# Nanobody substitutions against ExbD

The target is the biopolymer transporter ExbD from Chloroflexota.

Target sequence: MMSNNPDDFRIQSFDTPKLYELRVDGRLGRESASWFEDMTLTVDESTSPVQTVIQGHIRDEAALYGLISRIRDLGLTLLSVNRVEKEEDS

Starting nanobody, numbered sequentially along the chain: QVQLQESGGGLVQAGGSLRLSCAASGYTFSIVLMGWYRQAPGKEREFVAAILRGGRTKYADSVKGRFTISRDNAKNTVYLQMNSLKPEDTAVYYCAAETNGYEAFEYWGQGTQVTVSS

In silico complex, binder last:
């Protein structure tokens, strides 16, 4: 139970970025990929047609919608958006 | 399938301005990104500026605040307004375009010379 003392009130003011995985259809050209330098891009060749996986930590909802907007502006087909809960390495 | 034609290059005094144009023709509806690169003699080609179909722009640090990229969708034309030009801006400027889909394609113009004299 958090403290109820008004003089001891603490606000968790830090923003904890969340790990997201976004998938788009196909491959990105070199310059298009450069618009995602803040992310890790990998090609998932296990799908047909292949998908590009865009993964990284996103600090808030505005940043997420900004990323989706970039995907749309580049004419990419967004297949999925998943927030990855803290997955530890096995 | 896409042809790019640059224009507007030339000789200009340091501190001056030029406006480059790049007109796209062919299957232009699939172009998602247009931009400018430049190559000075003896140097590798470097990124200058780009604009997405949705209007978002990006600039190299060396030109930020001096160059402005813009687009006229009705004419499939991208412009580069270059202000406060410096001798180190001297280069051949190339227009580039990308299409995306299952495969991504990259198209280049022939280049236009910009020479900035001191």
């Amino acid at each position: 139970m958090m403290s109820n003392n008004p003089d001891d009130f603490r606000i968790q003011s830090f923003d904890t970025p969340k790990l997201y995985e976004l998938r788009v259809d196909g491959r990105l050209g070199r310059e298009s990929a450069s618009w995602f330098e803040d992310m890790t891009l990998t090609v998932d060749e296990s799908t047909s047609p292949v998908q590009t996986v865009i993964q990284g930590h996103i600090r808030d909802e505005a940043a997420l919608y900004g990323l989706i907007s970039r995907i749309r502006d580049l004419g990419l087909t967004l297949l999925s958006v998943n927030r990855v809960e803290k997955e530890e390495d096995s | 399938q896409v042809q790019l034609q640059e224009s507007g290059g030339g000789l200009v005094q340091a501190g001056g301005s030029l406006r480059l144009s790049c007109a796209a023709s062919g299957y232009t509806f699939s172009i998602v990104l247009m931009g400018w690169y430049r190559q000075a003699p003896g140097k590798e080609r470097e990124f200058v500026a780009a604009i997405l179909r949705g209007g978002r722009t990006k600039y190299a640090d060396s030109v930020k605040g001096r160059f402005t990229i813009s687009r006229d969708n009705a004419k499939n034309t991208v412009y580069l307004q270059m202000n406060s030009l410096k001798p180190e801006d001297t280069a051949v400027y190339y227009c580039a375009a990308e299409t995306n889909g299952y495969e991504a394609f990259e198209y280049w113009g022939q280049g236009t010379q910009v020479t900035v004299s001191s």

Every structure and binding outcome described here is computed rather than measured.

## 1. V32T and Y102N

Up, down or flat: where does predicted binding go after V32T and Y102N?

Up. In CDR1, threonine keeps valine's contact with target L74, and its hydroxyl adds a hydrogen bond to target S32. In CDR3, N102 still rests against target P49 but gains backbone-mediated hydrogen bonds with target R27 and V50. Binder N100 also bonds to the backbone of target D25. Either substitution could be responsible, and both carry forward in the parent, the best design so far.

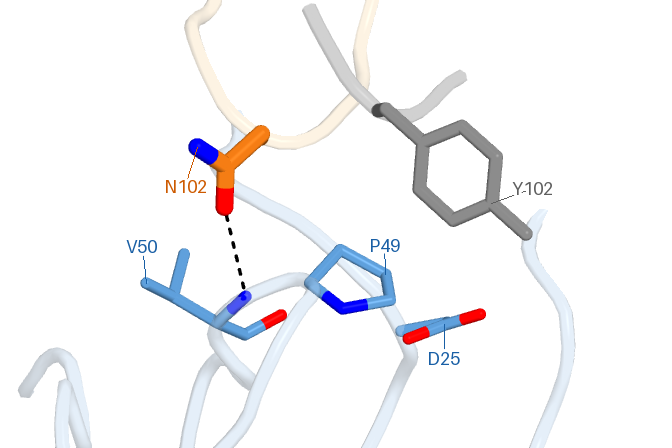
Y102N beside target D25, P49 and V50, with the old side chain gray, the new one orange and target residues blue. Throughout, dashed lines are the polar contacts of just the one model drawn; the discussion ignores those that don't recur across predictions.

## 2. L33F and G54S

Would L33F with G54S be expected to bind any differently from the parent?

Yes, far more weakly. Binder L33 touches target E31 and S32, whereas phenylalanine keeps only E31, and framework F47 loses its own contact with that glutamate. In CDR2, S54 adds a hydrogen bond and packing with target D73. Since serine gains contacts, a poorly fitting ring at 33 seems the likelier cause. The parent stays.

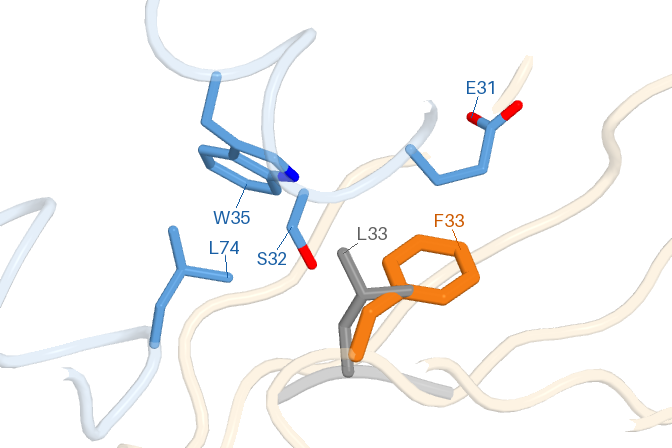
L33F with target E31, S32, W35 and L74.

## 3. T32N and N102K

Which word fits the predicted binding of the T32N, N102K mutant: stronger or weaker?

Weaker, by a wide margin. Binder N32 loses threonine's hydrogen bond to target S32. K102 forms a salt bridge with target D25 but gives up target R27, P49 and V50. The pose shifts, bringing binder R56 near the like charge of target R70. The new salt bridge apparently cannot offset these changes, and neither substitution is kept.

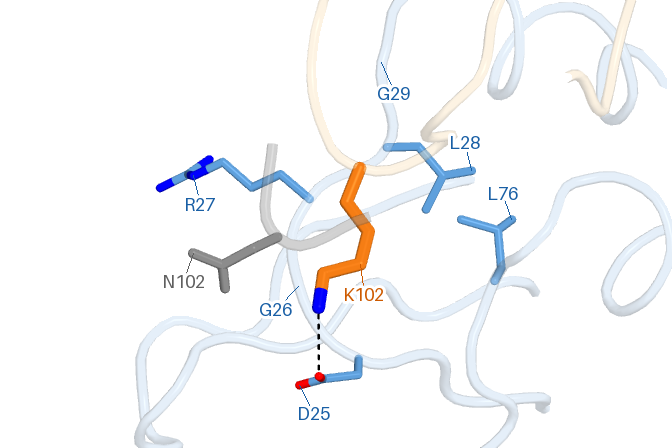
N102K near target D25, R27 and L76, with the old binder laid onto the new pose.

## 4. R56P and N100S

Is modelled binding up, down or flat after R56P and N100S?

Up. In CDR2, proline keeps the packing against target W35 and D73 but loses arginine's salt bridge to D73 and hydrogen bond to target S69. In CDR3, S100 drops the bond to target D25 and only grazes target R27 and L76. Binder R53 gains contact with target L74. The contacts do not readily explain the improvement, though proline may stiffen the loop favorably. This mutant becomes the parent.

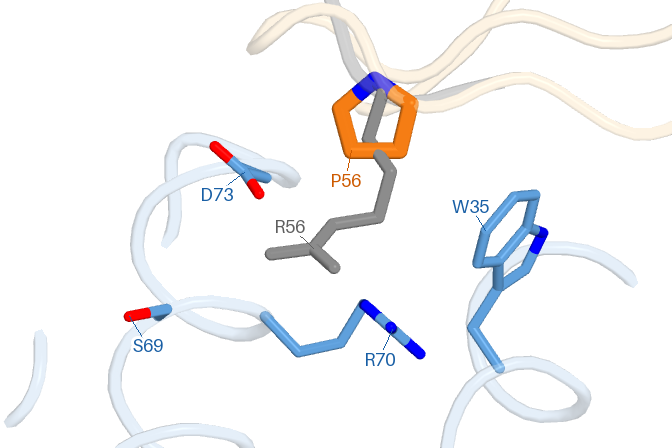
R56P with target W35, S69, R70 and D73.

## 5. G101S and A104L

Would G101S and A104L change how strongly the nanobody is predicted to bind?

Yes, it is predicted to bind more weakly. S101 preserves glycine's backbone hydrogen bond with target R27. Binder A104 lies against target R27 and L28, but leucine finds no stable contact, suggesting that this CDR3 position suits a small side chain. Binder E98 also loses its bond to the backbone of target R30. The parent is retained.

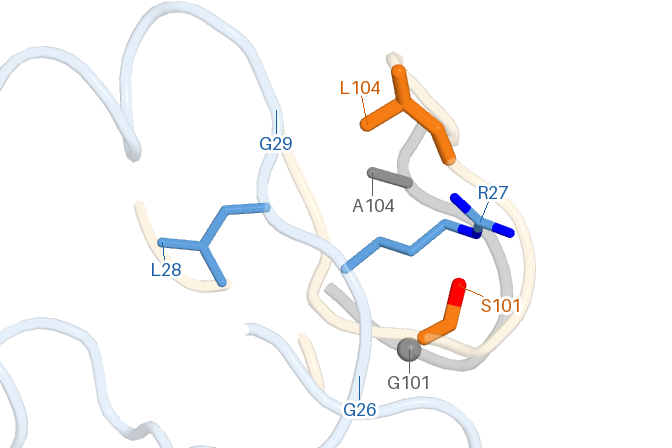
G101S and A104L with target G26, R27, L28 and G29.

## 6. T32V and R53L

Stronger or weaker: which describes computed binding with T32V and R53L?

Weaker. Valine still touches target L74 but has no hydroxyl to bond with target S32. L53 retains arginine's backbone bond to target D73 and its contact with L74. The missing hydroxyl is a plausible cause, although the loss of charge at binder position 53 cannot be separated from it. Both substitutions are dropped.

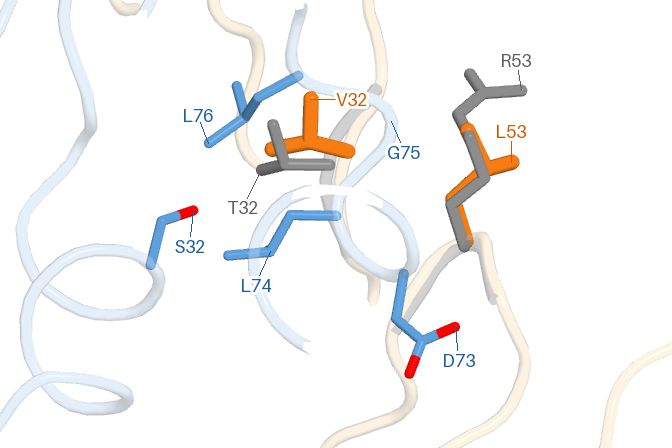
R53L and T32V with target S32, D73 and L74.

## 7. P56R and G101Y

After P56R and G101Y, does predicted binding go up, go down or stay flat?

Down, sharply. R56 recovers its salt bridge with target D73, and Y101 reaches target P49 while keeping its backbone bond to target R27. However, binder N102 loses its backbone bond to R27, and binder R53 leaves target L74. Replacing proline and glycine may disturb the loop shapes that support their neighbors. The parent stands.

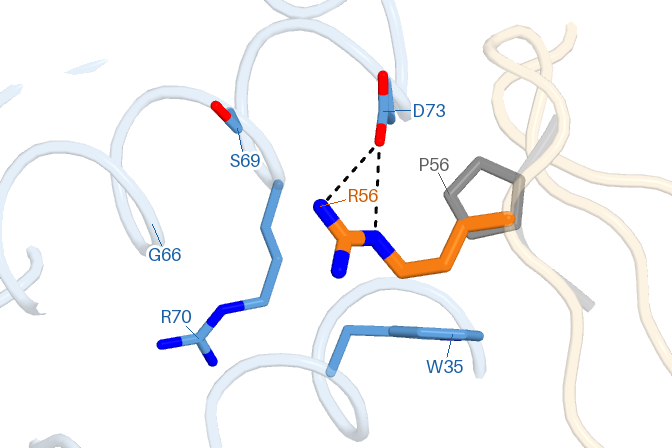
P56R with target W35, S69, R70 and D73.

## 8. L33I and E98Y

Would a mutant carrying L33I and E98Y differ from the parent in modelled binding?

Yes, it is much weaker. Binder E98 hydrogen-bonds to the backbone of target R30, E31 and S32, and to the S32 side chain. A carboxylate suits such a helix start, where backbone NH groups are exposed. Tyrosine merely leans on target E31. I33 trades target S32 for W35 and L74, and the pose shifts. Losing the glutamate's network probably dominates, and neither change is kept.

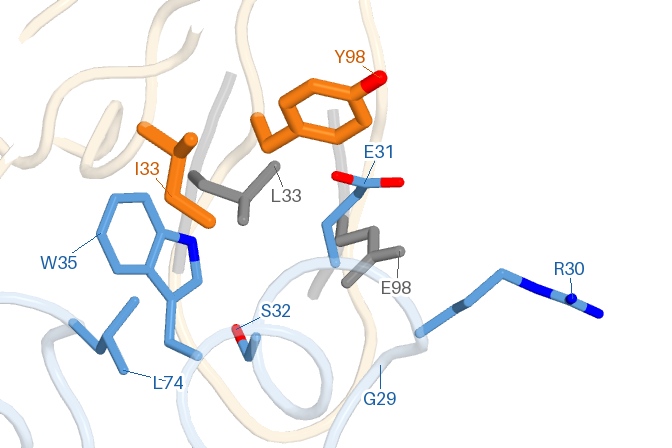
L33I and E98Y with target R30, E31, S32, W35 and L74.

## 9. T32E and L33F

Pick the word for predicted binding with T32E and L33F: stronger or weaker?

Weaker, and greatly so. Binder E32 lies against target L74 and G75 without threonine's hydrogen bond to target S32, and F33 loses touch with that serine too. Binder R53 and A104 also give up packing. Both mutants containing L33F fare badly, which casts suspicion on the ring without isolating it. The parent is unchanged.

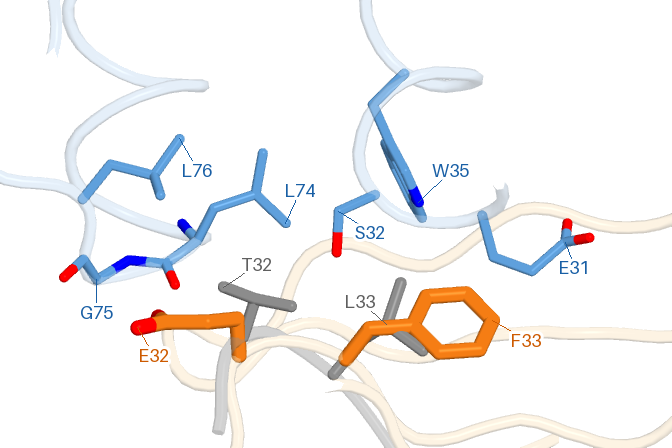
T32E and L33F with target E31, S32, L74 and G75.

## 10. G54E and E103N

Up, down or flat: what do G54E and E103N do to computed binding?

Down. E54 keeps the backbone bond with target D73 and adds packing against it, while binder position 103 only brushes target R27 before and after. No lost contact explains the decline, but placing a carboxylate beside the acidic D73 may be unfavorable. Neither substitution carries forward.

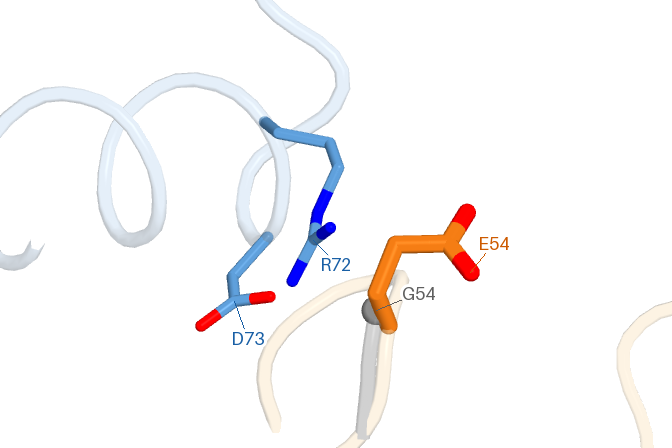
G54E with target R72 and D73.

## 11. R53I and T57L

Would R53I and T57L leave predicted binding any different from the parent's?

Yes, far weaker. I53 touches target D73 but loses the backbone bond to it and the contact with target L74. The pose shifts, and binder G54 and T32 lose their bonds to target D73 and S32, respectively. Binder position 57 only skims target W35 either way. Isoleucine, branched close to the backbone, may distort CDR2. The parent remains.

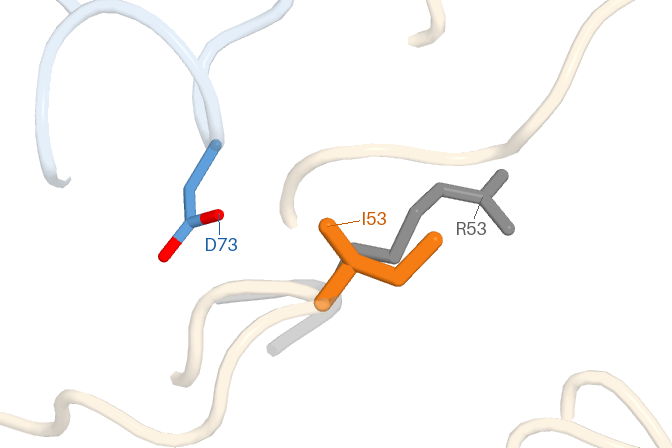
R53I beside target D73, with the old binder laid onto the new pose.

## 12. S100R and N102D

Is stronger or weaker the word for modelled binding after S100R and N102D?

Weaker. Where serine makes little contact, R100 bonds to the backbone of target G75 and rests on target L76. D102 keeps asparagine's contacts with target R27, P49 and V50. These contacts do not explain the result, though partly burying new charges could carry a cost. The mutant is set aside.

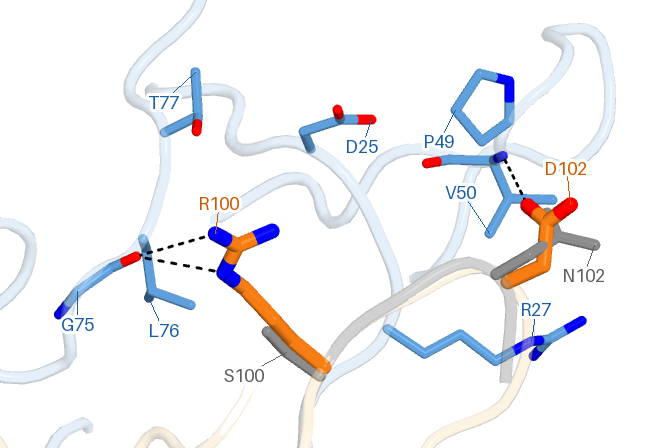
N102D and S100R with target D25, R27, P49, V50, G75 and L76.

## 13. R53K and G101S

Up, down or flat: how does predicted binding respond to R53K and G101S?

Down, steeply. Lysine keeps the positive charge and the backbone bond to target D73 but loses contact with target L74. S101 still bonds to the backbone of target R27. So small a change in contacts hardly explains so large a drop. Arginine's shape, glycine's backbone freedom or both may matter, and the parent keeps them.

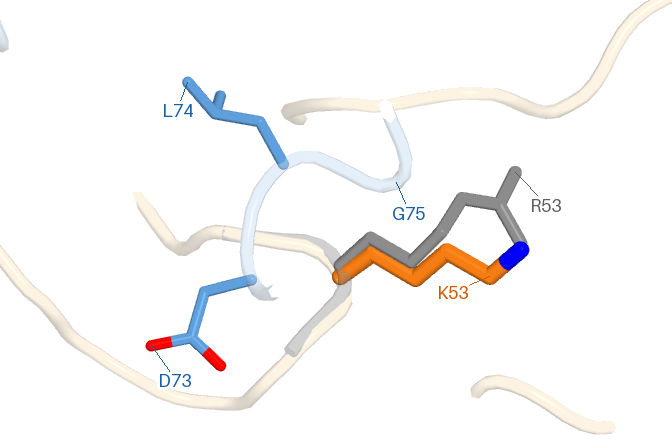
R53K with target D73, L74 and G75.

## 14. L33N and T57L

Should L33N with T57L be expected to bind differently from the parent?

Yes, much more weakly. In the parent, L33 sits against target E31 and S32, while T57 scarcely reaches target W35. The mutant cannot be placed reliably on the target, so its contacts are unknown. Losing leucine's nonpolar bulk within the interface is a reasonable suspect, but T57L also appears in mutant 11 and may contribute. Both are discarded.

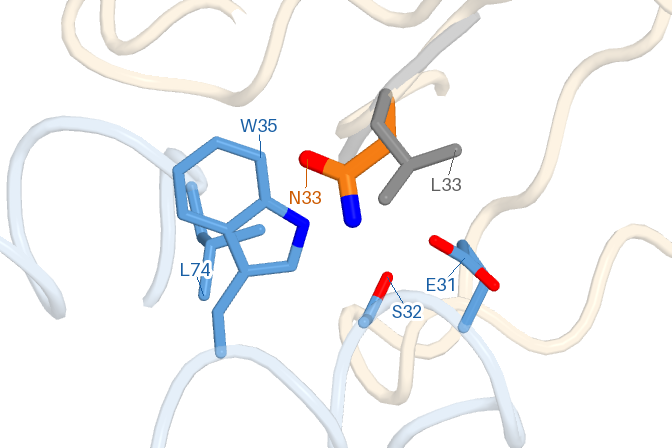
L33N near target E31, S32, W35 and L74, with the mutant laid onto the parent's pose.

## 15. G54F and E106L

Which word suits computed binding with G54F and E106L: stronger or weaker?

Stronger. F54 preserves the backbone bond with target D73 and adds packing across target R72, D73 and G75, covering surface that glycine cannot. In CDR3, E106 has no lasting contact in the parent, and leucine only grazes target E31. The ring is therefore the likelier source of the gain, although it is not tested alone. This mutant becomes the parent.

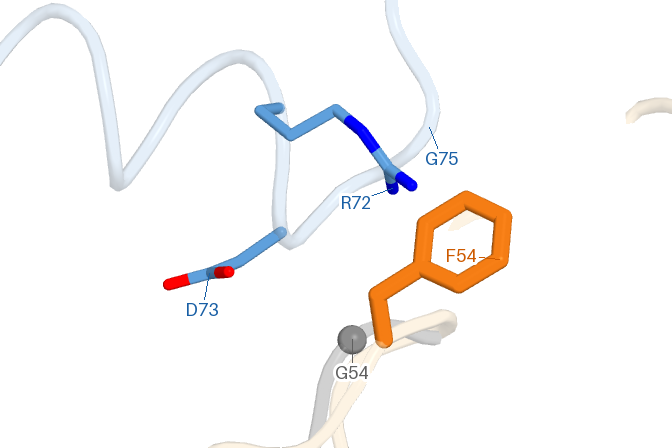
G54F with target R72, D73 and G75.

## 16. R53V and E98Q

Does predicted binding move up, move down or stay flat with R53V and E98Q?

Down, a long way. Q98 keeps a hydrogen bond to target S32 but loses glutamate's bonds to the backbone of target R30, E31 and S32. Because glutamine is nearly the same size, this suggests that the carboxylate itself matters. V53 also loses the backbone bond to target D73, and binder N102 lets go of target P49 and V50, so the blame may be shared. The parent stays.

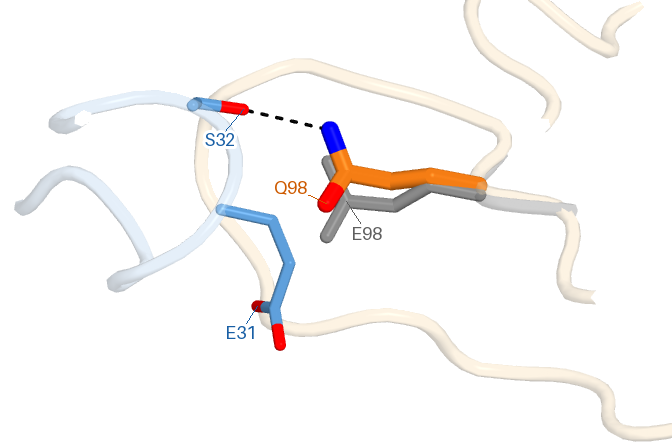
E98Q beside target E31 and S32, with the old binder laid onto the new pose.

## 17. L52A and S100R

Would L52A and S100R alter modelled binding relative to the parent?

Yes, it becomes far weaker. Binder L52 nestles against target W35, D73 and L74, whereas alanine loses D73 and offers the other residues less nonpolar surface. R100 again reaches target G75 and L76. S100R accompanies a smaller decline in mutant 12, hinting that the shortened side chain at 52 adds to the damage. Neither is adopted.

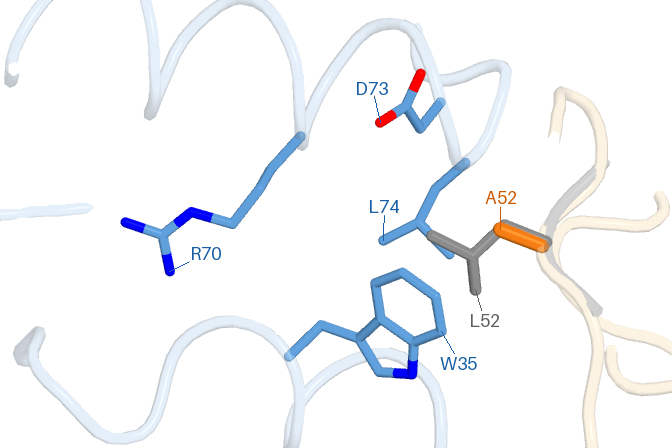
L52A with target W35, R70, D73 and L74.

## 18. L52Y and F54T

Pick the word for the L52Y, F54T mutant's predicted binding: stronger or weaker?

Weaker, by a lot. Y52 gains a hydrogen bond to target W35 but no longer touches target D73. T54 still contacts D73 but loses the ring's reach to target R72 and G75. Binder R53 loses its backbone bond to D73, and binder T32 and A104 lose packing. Crowding at 52 and reduced coverage at 54 may both contribute. The parent is kept.

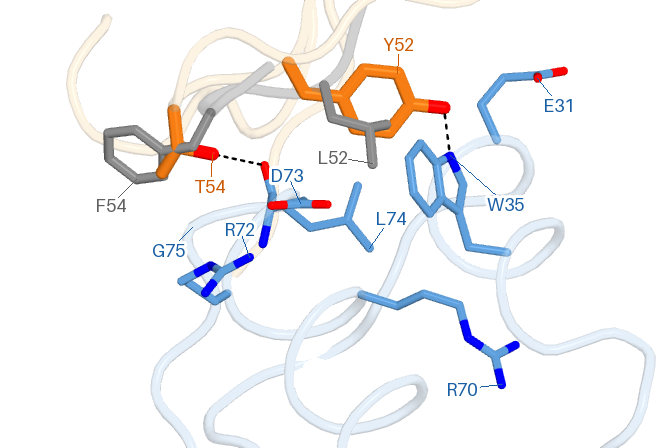
L52Y and F54T with target W35, R72, D73, L74 and G75.

## The resulting design and its lessons

The best design is mutant 15, which carries V32T, G54F, R56P, N100S, Y102N and E106L. It is predicted to bind far better than the starting nanobody, and its interface is modelled with confidence.

Final sequence: QVQLQESGGGLVQAGGSLRLSCAASGYTFSITLMGWYRQAPGKEREFVAAILRFGPTKYADSVKGRFTISRDNAKNTVYLQMNSLKPEDTAVYYCAAETSGNEAFLYWGQGTQVTVSS

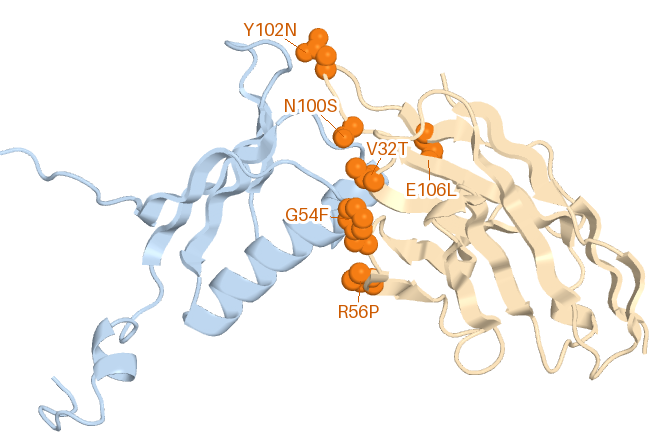
The whole final complex, with the target pale blue, the binder pale orange and side chains that differ from the start as orange spheres.

Because substitutions come in pairs, preferences at single positions are inferences. At the target helix beginning with R30, E31 and S32, the predictions favor glutamate at binder position 98 to accept backbone hydrogen bonds, threonine at 32 to bond with target S32 while touching L74, and leucine at 33. Framework Y37 adds a hydrogen bond to target E31.

Around target W35 and R72 to G75, they favor nonpolar packing from CDR2: leucine at 52, phenylalanine at 54 and proline at 56. Binder K58 also rests on W35, and arginine is preferred at 53, whose backbone bonds to target D73. Along the target loops bearing R27 and P49, they favor compact CDR3 residues: S100, G101, N102 and A104.

The predictions disfavor replacing binder E98 or R53, exchanging leucine at 33 or 52 for an aromatic or smaller residue, and placing an acid beside target D73. Mutants that gain a salt bridge while losing backbone hydrogen bonds also fare poorly, so the favored binder keeps those bonds and adds close packing around them.